The site considered here, on an NAD-binding protein from Desulfuromonadia, poses a problem of mixed chemistry. Its helices and loops set nonpolar side chains among charges of both signs and exposed backbone, so a binder must cover greasy surface without stranding polar groups away from water. The binder is a nanobody, and both chains are numbered sequentially rather than by an antibody scheme. All structures and binding outcomes below come from computation, not experiment.

Target sequence, possibly a single domain: MGEVGAATRMKFVVNLVQSELMVALAEGLVLGEKLGFNAEKILEVLESGGVASPLFNAKGRSIARGDFSRNLALKYVYEGLMQAKEVADKSSLELPAANAVAKVYEKAVKAGRGEEDFSAVIKELG

Starting nanobody: DVQLQESGGGLVQAGGSLRLSCAASGSINSKYELGWWRQAPGKEREFVARIDSDGKTVLADSVKGRFTISIDSAENTLALQMNRLKPEDTAVYYCFATYIRAYWGQGTQVTVSS

The predicted pose of the binder on its target:
């Protein structure tokens, strides 16, 4: 038996995907706003297509109403992502998207947003 | 659209002081957080200071005790008072406004000579 159980190993996988999905949504919303769309329209289109996600619906609507109250602290999402990257590094597995996304969370933590919901990464994009 | 214009940069001796200002215009309102980032040559942008929409301030550890961020109600401008400046503070300073996404000014150069 390894030192890390299967549930813990799966947590690393889920944390990786969750952290990357949040940044993907955030960048999509910022780009869409620049192109003249409101967040509700963007979310409606995402929800009706092949990229629909409960995360996008919940976090996107919270962002649209300016609600960044803590559901999952940004600092812990960043820490979970870094743990997942460390596990991948030990297995000689490159995770290019995780590397880029980690820098986004890192800047938000350094800006003092660690105690906000992890959706607050959007506040540093632009 | 939000437009930001910085001023007050310049050359100063180590140990000296500077006060930066940022004029905000356009569709900005009280929900926006306002702040400053800086970028030294060859380095990534670094957070300096922020005022939240509730008026609370956040400063980077590297500038605590030396820098003060405030809103000048007489001029309706964001200000950054920089005291006890060090050569390491040399950078382009960017005014920053965010509500859902970030807006940036053009930047103002601060150079601290030894």
């Amino acid at each position: 038996m390894g030192e890390v159980g299967a549930a813990t190993r799966m947590k690393f996988v889920v944390n990786l995907v969750q952290s990357e999905l949040m940044v993907a949504l955030a960048e999509g919303l910022v780009l869409g706003e620049k192109l003249g769309f409101n967040a509700e329209k963007i979310l409606e289109v995402l929800e009706s297509g092949g990229v629909a996600s409960p995360l996008f619906n919940a976090k996107g609507r919270s962002i649209a109403r300016g609600d960044f109250s803590r559901n999952l602290a940004l600092k812990y999402v960043y820490e979970g992502l870094m743990q997942a990257k460390e596990v991948a590094d030990k297995s000689s597995l490159e995770l290019p998207a995780a590397n880029a996304v980690a820098k986004v969370y890192e800047k938000a933590v350094k800006a003092g947003r660690g105690e906000e919901d992890f959706s607050a990464v959007i506040k540093e994009l632009g | 659209d939000v437009q930001l214009q910085e001023s007050g940069g310049g050359l100063v001796q180590a140990g000296g002081s500077l006060r930066l200002s940022c004029a905000a215009s356009g569709s900005i309102n009280s929900k926006y957080e306002l702040g400053w980032w800086r970028q030294a040559p060859g380095k990534e942008r670094e957070f300096v200071a922020r005022i939240d929409s509730d008026g609370k301030t956040v400063l980077a550890d590297s500038v605590k005790g030396r820098f003060t961020i405030s809103i000048d109600s007489a001029e309706n401008t964001l200000a950054l008072q920089m005291n006890r400046l060090k050569p390491e503070d040399t950078a382009v300073y960017y005014c920053f406004a965010t509500y859902i996404r970030a807006y940036w000014g053009q930047g103002t150069q601060v150079t601290v000579s030894s």

Initially, the binder's E33 forms salt bridges with target R113 and K123, its R50 hydrogen-bonds to the backbone of target A111, and its framework residues W37 and F47 rest on that same alanine. CDR3 touches target residues including V30, E33, K123 and L125. Each mutant adds one substitution to the best design so far and is compared with it; only improvements are carried forward.

## Mutant 1: T98V

The binder's T98, in CDR3, lies against target K123 and hydrogen-bonds to its backbone. The computed verdict on T98V is beneficial, and it is kept. Valine gives up the hydrogen bond but retains the packing, so a nonpolar group may better suit the lysine's hydrocarbon stem. Elsewhere, binder K31 engages target A64 and R65, and binder I100 meets target E33, while binder R101 leaves target V30 and binder A102 loses its backbone bond to target L125.

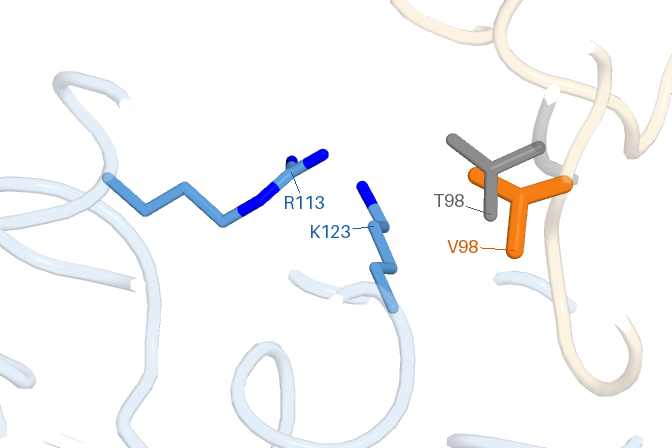
T98V near target R113 and K123, with the old side chain gray, the new one orange and target residues blue. The close-ups each come from a single predicted structure, whose polar contacts are dashed; a bond that most other predictions lack is treated as absent in the text.

## Mutant 2: Y99M

The binder's Y99, in CDR3, only grazes target E33, I63, A64, G66, F68, I122 and K123. Under Y99M, predicted affinity falls sharply. The mutant cannot be placed reliably on the target. Tyrosine may supply a rigid shape that flexible methionine lacks.

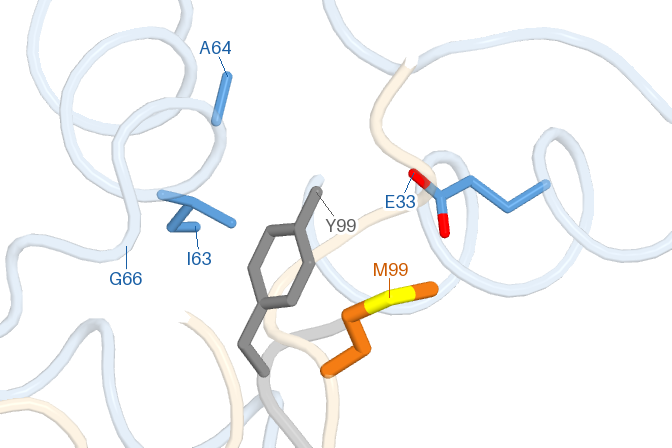
Y99M laid onto the earlier design's pose, with target E33, I63, A64 and G66.

## Mutant 3: V58P

The binder's V58, in CDR2, just brushes target G112. V58P is predicted to weaken binding greatly. No dependable pose emerges, and so slight a contact cannot explain the loss. Proline, which restricts the backbone and lacks an amide hydrogen, may distort the binder itself.

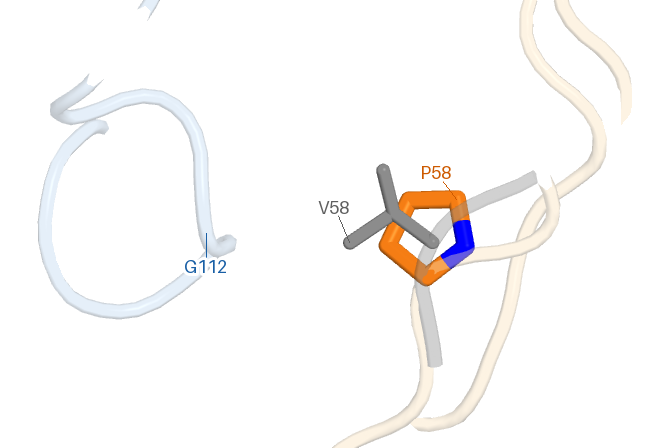
V58P beside target G112.

## Mutant 4: F96D

The binder's F96, at the base of CDR3, has marginal contact with target R113. The modelled verdict on F96D is detrimental. Aspartate might in principle pair with the arginine, but the complex has no well-defined arrangement. The aromatic ring perhaps supports the loop in a way that a small charged group cannot.

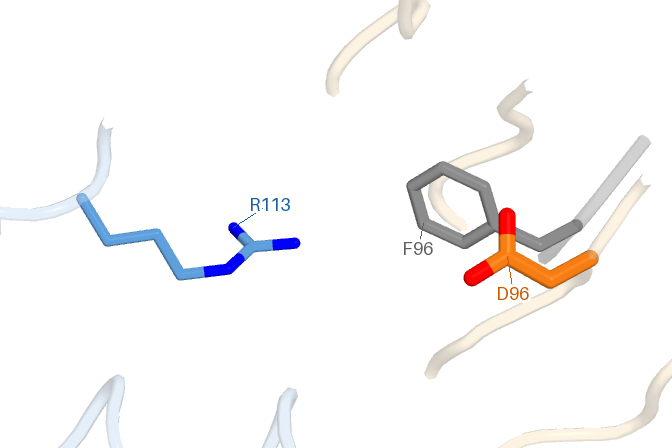
F96D beside target R113.

## Mutant 5: I100V

The binder's I100, in CDR3, nestles among target L29, V30, E33, I63 and I122. Under I100V, expected affinity drops steeply. The mutant's position on the target is uncertain. Valine is only one carbon smaller, which suggests that this largely nonpolar patch needs to be filled closely.

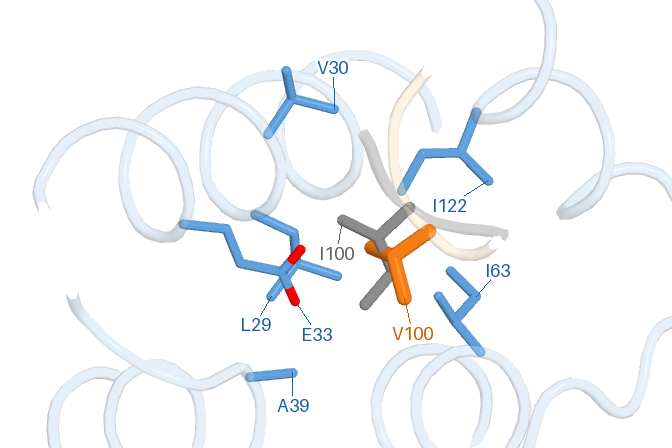
I100V among target L29, V30, E33, A39, I63 and I122.

## Mutant 6: V58G

V58G removes the CDR2 side chain that skims target G112. It has essentially no effect on predicted binding and is not kept. Glycine makes no persistent contact, and binder R50 loses a salt bridge to target E116. The valine side chain thus seems dispensable, supporting the idea that proline's penalty arises in the backbone.

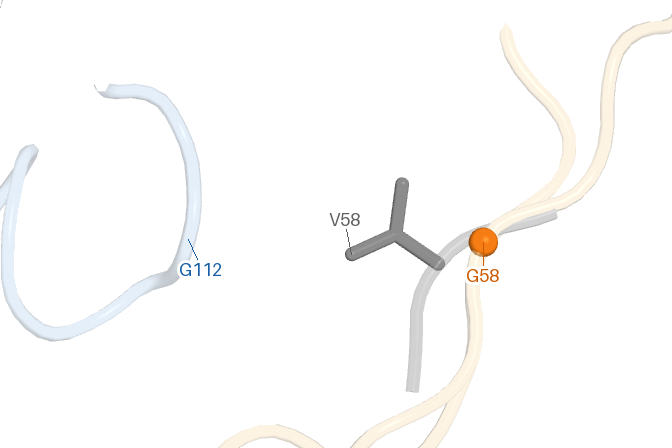
V58G beside target G112.

## Mutant 7: A102R

The binder's A102, in CDR3, rests against target G126. A102R is computed to be beneficial and joins the best design so far. Arginine hydrogen-bonds to the backbone of target K123, although it also approaches the positive target R113. Binder Y99 gains contact with target F68, while binder F47 leaves target A111. Reaching the backbone with a long hydrogen-bond donor apparently outweighs the repulsion.

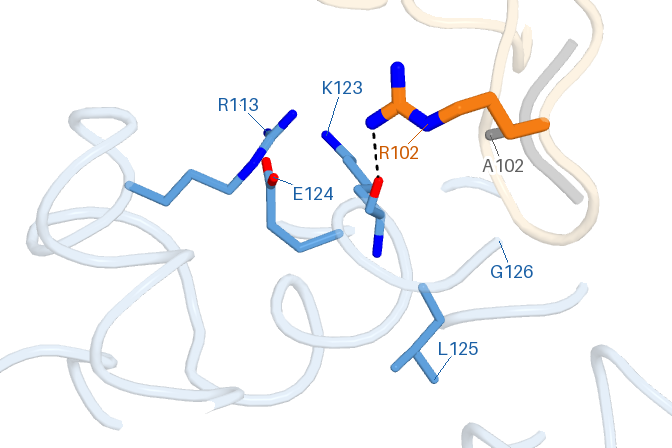
A102R with target R113, K123, E124, L125 and G126.

## Mutant 8: K31N

The binder's K31, in CDR1, hydrogen-bonds to the backbone of target A64 and lies along R65 and G66. Under K31N, predicted affinity goes down. Asparagine keeps only the G66 contact, and binder Y99 shifts from target F68 to G66. The shorter side chain probably cannot reach the backbone group that lysine does.

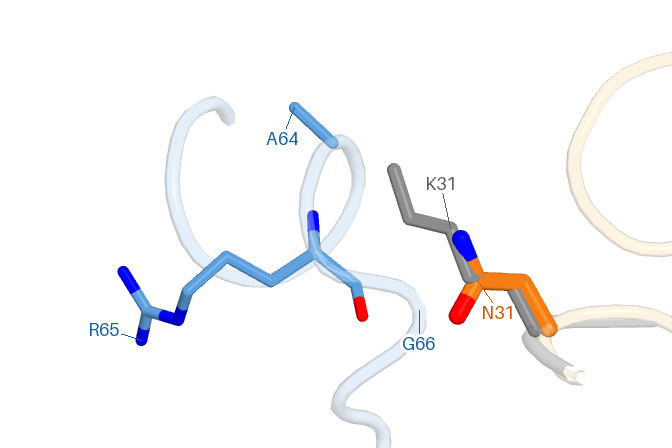
K31N with target A64, R65 and G66.

## Mutant 9: Y99F

Y99F removes the hydroxyl from the CDR3 tyrosine, which now sits against target F68. The substitution weakens modelled binding. Phenylalanine settles on target A64 and G66 instead. Since methionine also fares poorly here, both ring and hydroxyl may help to position this residue, although no hydrogen bond is seen to be lost.

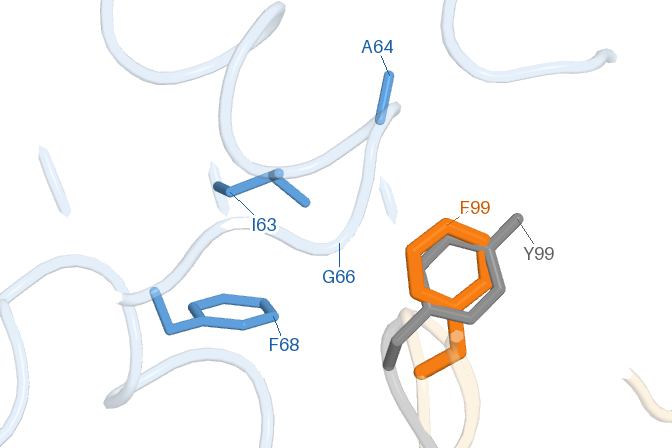
Y99F with target I63, A64, G66 and F68.

## Mutant 10: I100V

I100V is now made with R102 present, where the binder's isoleucine still touches target L29, V30, E33, I63 and I122. The computed effect is detrimental. This time a pose is available, and valine keeps every contact except I63. Isoleucine's extra carbon seems necessary to span the patch.

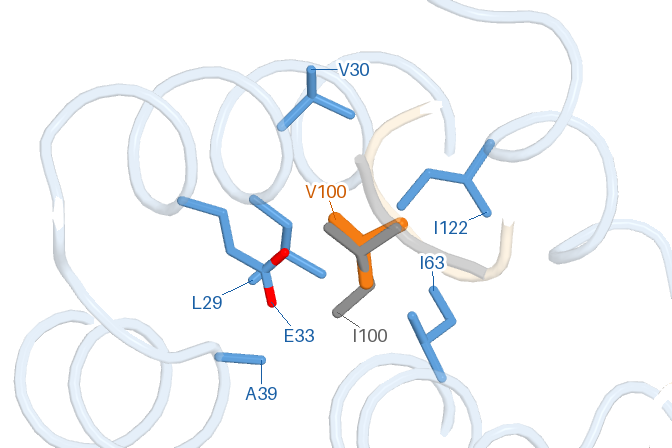
I100V with target L29, V30, E33, A39, I63 and I122.

## Mutant 11: R101W

The binder's R101, in CDR3, lies against target E33 and K34, close to the latter's like charge. Under R101W, expected affinity declines. Tryptophan covers target L29, V30 and E33, and binder F47 regains target A111. However, binder K31 leaves target G66, and binder Y99 moves there from F68. The bulky ring may unsettle its neighbours, and it gives up a positive charge beside the acidic target E33.

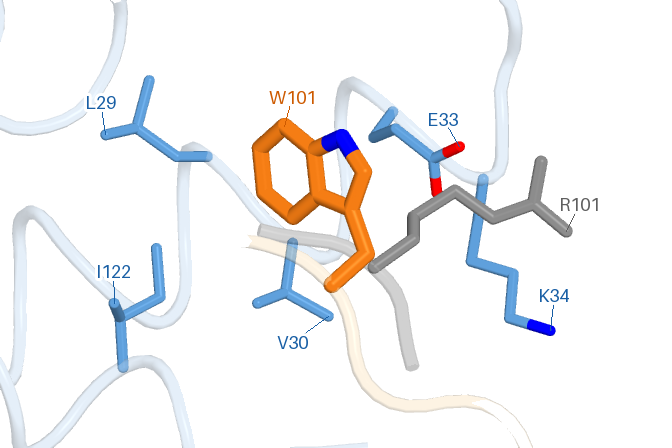
R101W with target L29, V30, E33, K34 and I122.

## Mutant 12: D52L

The binder's D52, in CDR2, has no lasting contact with the target. D52L improves predicted binding and is carried forward. Leucine leans on target E116, and binder W37 and F47 both gain contact with target A111. Binder R102 exchanges its proximity to target R113 for K107, while binder R50 loses a backbone bond to target G112 and binder Y99 leaves target F68. The gain plausibly comes from replacing a negative charge near a glutamate with a group that can pack against it.

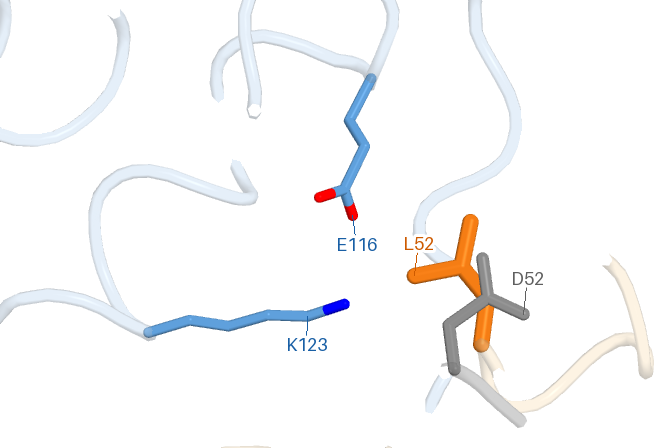
D52L with target E116 and K123.

## Mutant 13: E33D

The binder's E33, in CDR1, forms salt bridges with target R113 and K123, near the like-charged E116. The predicted verdict on E33D is detrimental. Aspartate keeps all these interactions and also packs against K123, while binder Y99 gains a bond to the backbone of target A64 and contact with G66. The contacts do not explain the decline; the shorter side chain may make the salt bridges with poorer geometry.

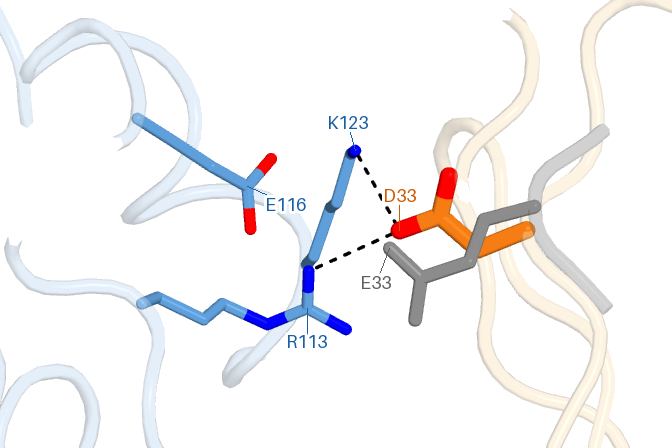
E33D with target R113, E116 and K123.

## Mutant 14: V98T

V98T restores the original CDR3 residue where valine lies against target K123. Under this reversion, computed affinity goes down. Threonine still touches K123 but does not recover its backbone hydrogen bond, and binder Y99 again engages target A64 and G66. The result agrees with the first mutant in suggesting that this position prefers a methyl to a hydroxyl.

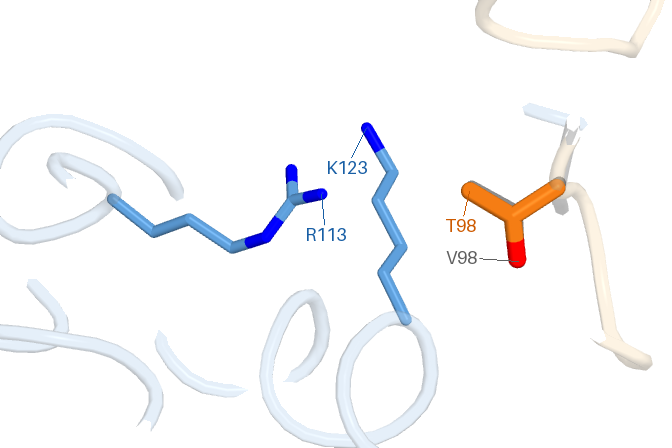
V98T with target R113 and K123.

## Mutant 15: S53L

The binder's S53, in CDR2, hydrogen-bonds to the backbone of target G66. S53L is expected to weaken binding severely. Leucine touches G66 but cannot form that bond, and binder L52 loses target E116, although binder Y99 gains contacts with target A64 and G66. A small polar group probably fits against this backbone where a larger one displaces CDR2.

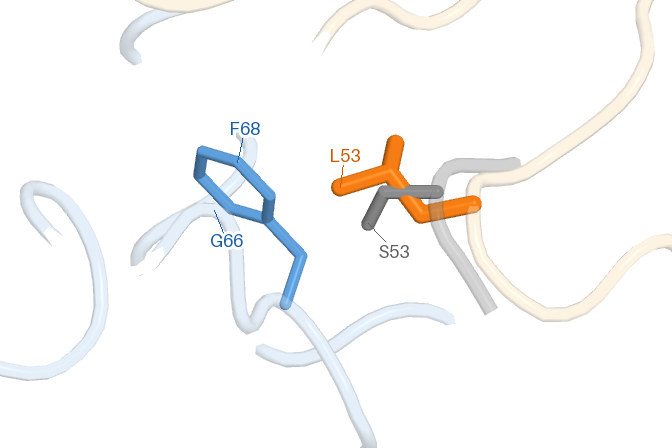
S53L with target G66 and F68.

## Mutant 16: I100V

With L52 also in place, I100V shortens the CDR3 residue that contacts target L29, V30, E33, I63 and I122. The modelled effect is once more detrimental. Valine again misses only I63, so the apparent need for isoleucine's reach holds in each background tested.

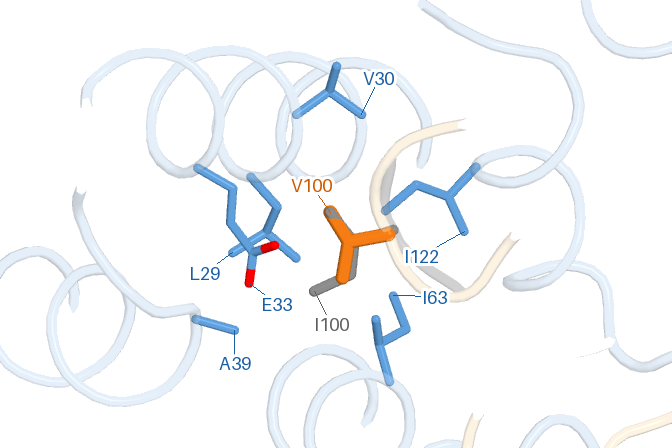
I100V surrounded by target L29, V30, E33, A39, I63 and I122.

## Mutant 17: K31A

K31A truncates the CDR1 lysine that bonds to the backbone of target A64 and lies along R65 and G66. Under K31A, predicted affinity falls sharply. Alanine has no stable contact, and binder Y32 moves in to engage target I63, A64 and G66. Binder F47, L52 and S53 lose target A111, E116 and G66, respectively. Together with K31N, this suggests that lysine's long reach helps hold the binder in register.

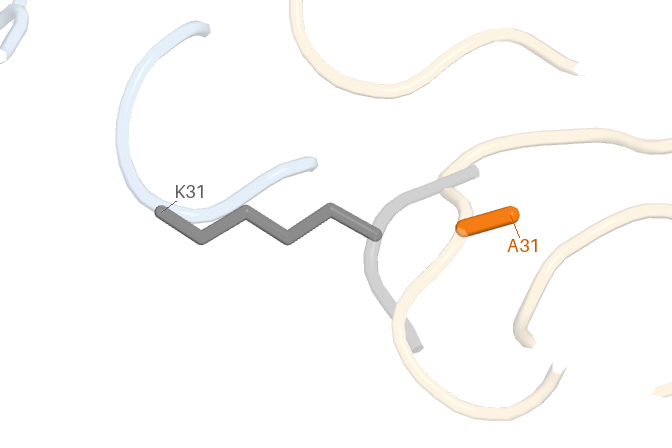
K31A with the old binder laid onto the new pose, where no target residue is close enough to be drawn.

## What the target asks of a binder

The best design overall combines T98V, A102R and D52L. It is predicted to bind far better than the starting nanobody, although confidence in its modelled interface is only moderate.

Final nanobody: DVQLQESGGGLVQAGGSLRLSCAASGSINSKYELGWWRQAPGKEREFVARILSDGKTVLADSVKGRFTISIDSAENTLALQMNRLKPEDTAVYYCFAVYIRRYWGQGTQVTVSS

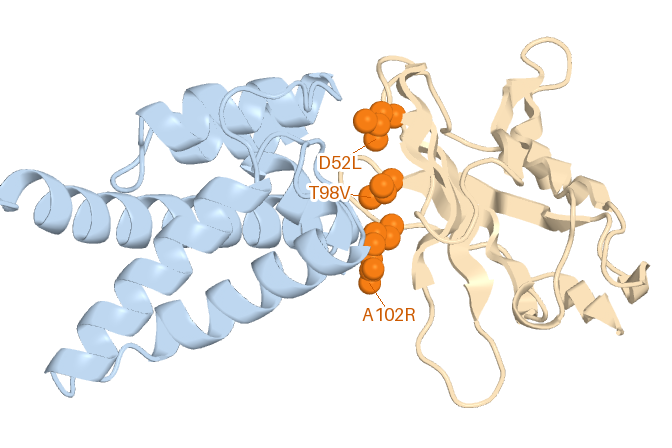
The final complex, with the target pale blue, the binder pale orange and side chains that differ from the start as orange spheres.

The predictions favor closely fitted nonpolar side chains at three binder positions: I100 on the patch formed by target L29, V30, I63 and I122, V98 against target K123, and L52 against target E116. Binder W37, F47 and R50 also meet target A111, but their roles are untested.

Around this packing, the predictions favor polar groups of suitable length. Binder K31 reaches the backbone of target A64, S53 that of target G66, and R102, in the final model, that of target L125 and G126. Glutamate is preferred to aspartate at binder position 33, between target R113 and K123. Tyrosine fares best of the residues tried at binder position 99, and arginine does better than tryptophan at 101.

The changes to avoid, by the same predictions, are shortening binder residues 31, 33 or 100, placing a bulky nonpolar group at 53, putting aspartate at 52 or 96, and introducing proline at 58, where glycine is tolerated. Added hydrophobic bulk is not favored in itself, and a nearby like charge can be acceptable when the side chain also reaches the target's backbone.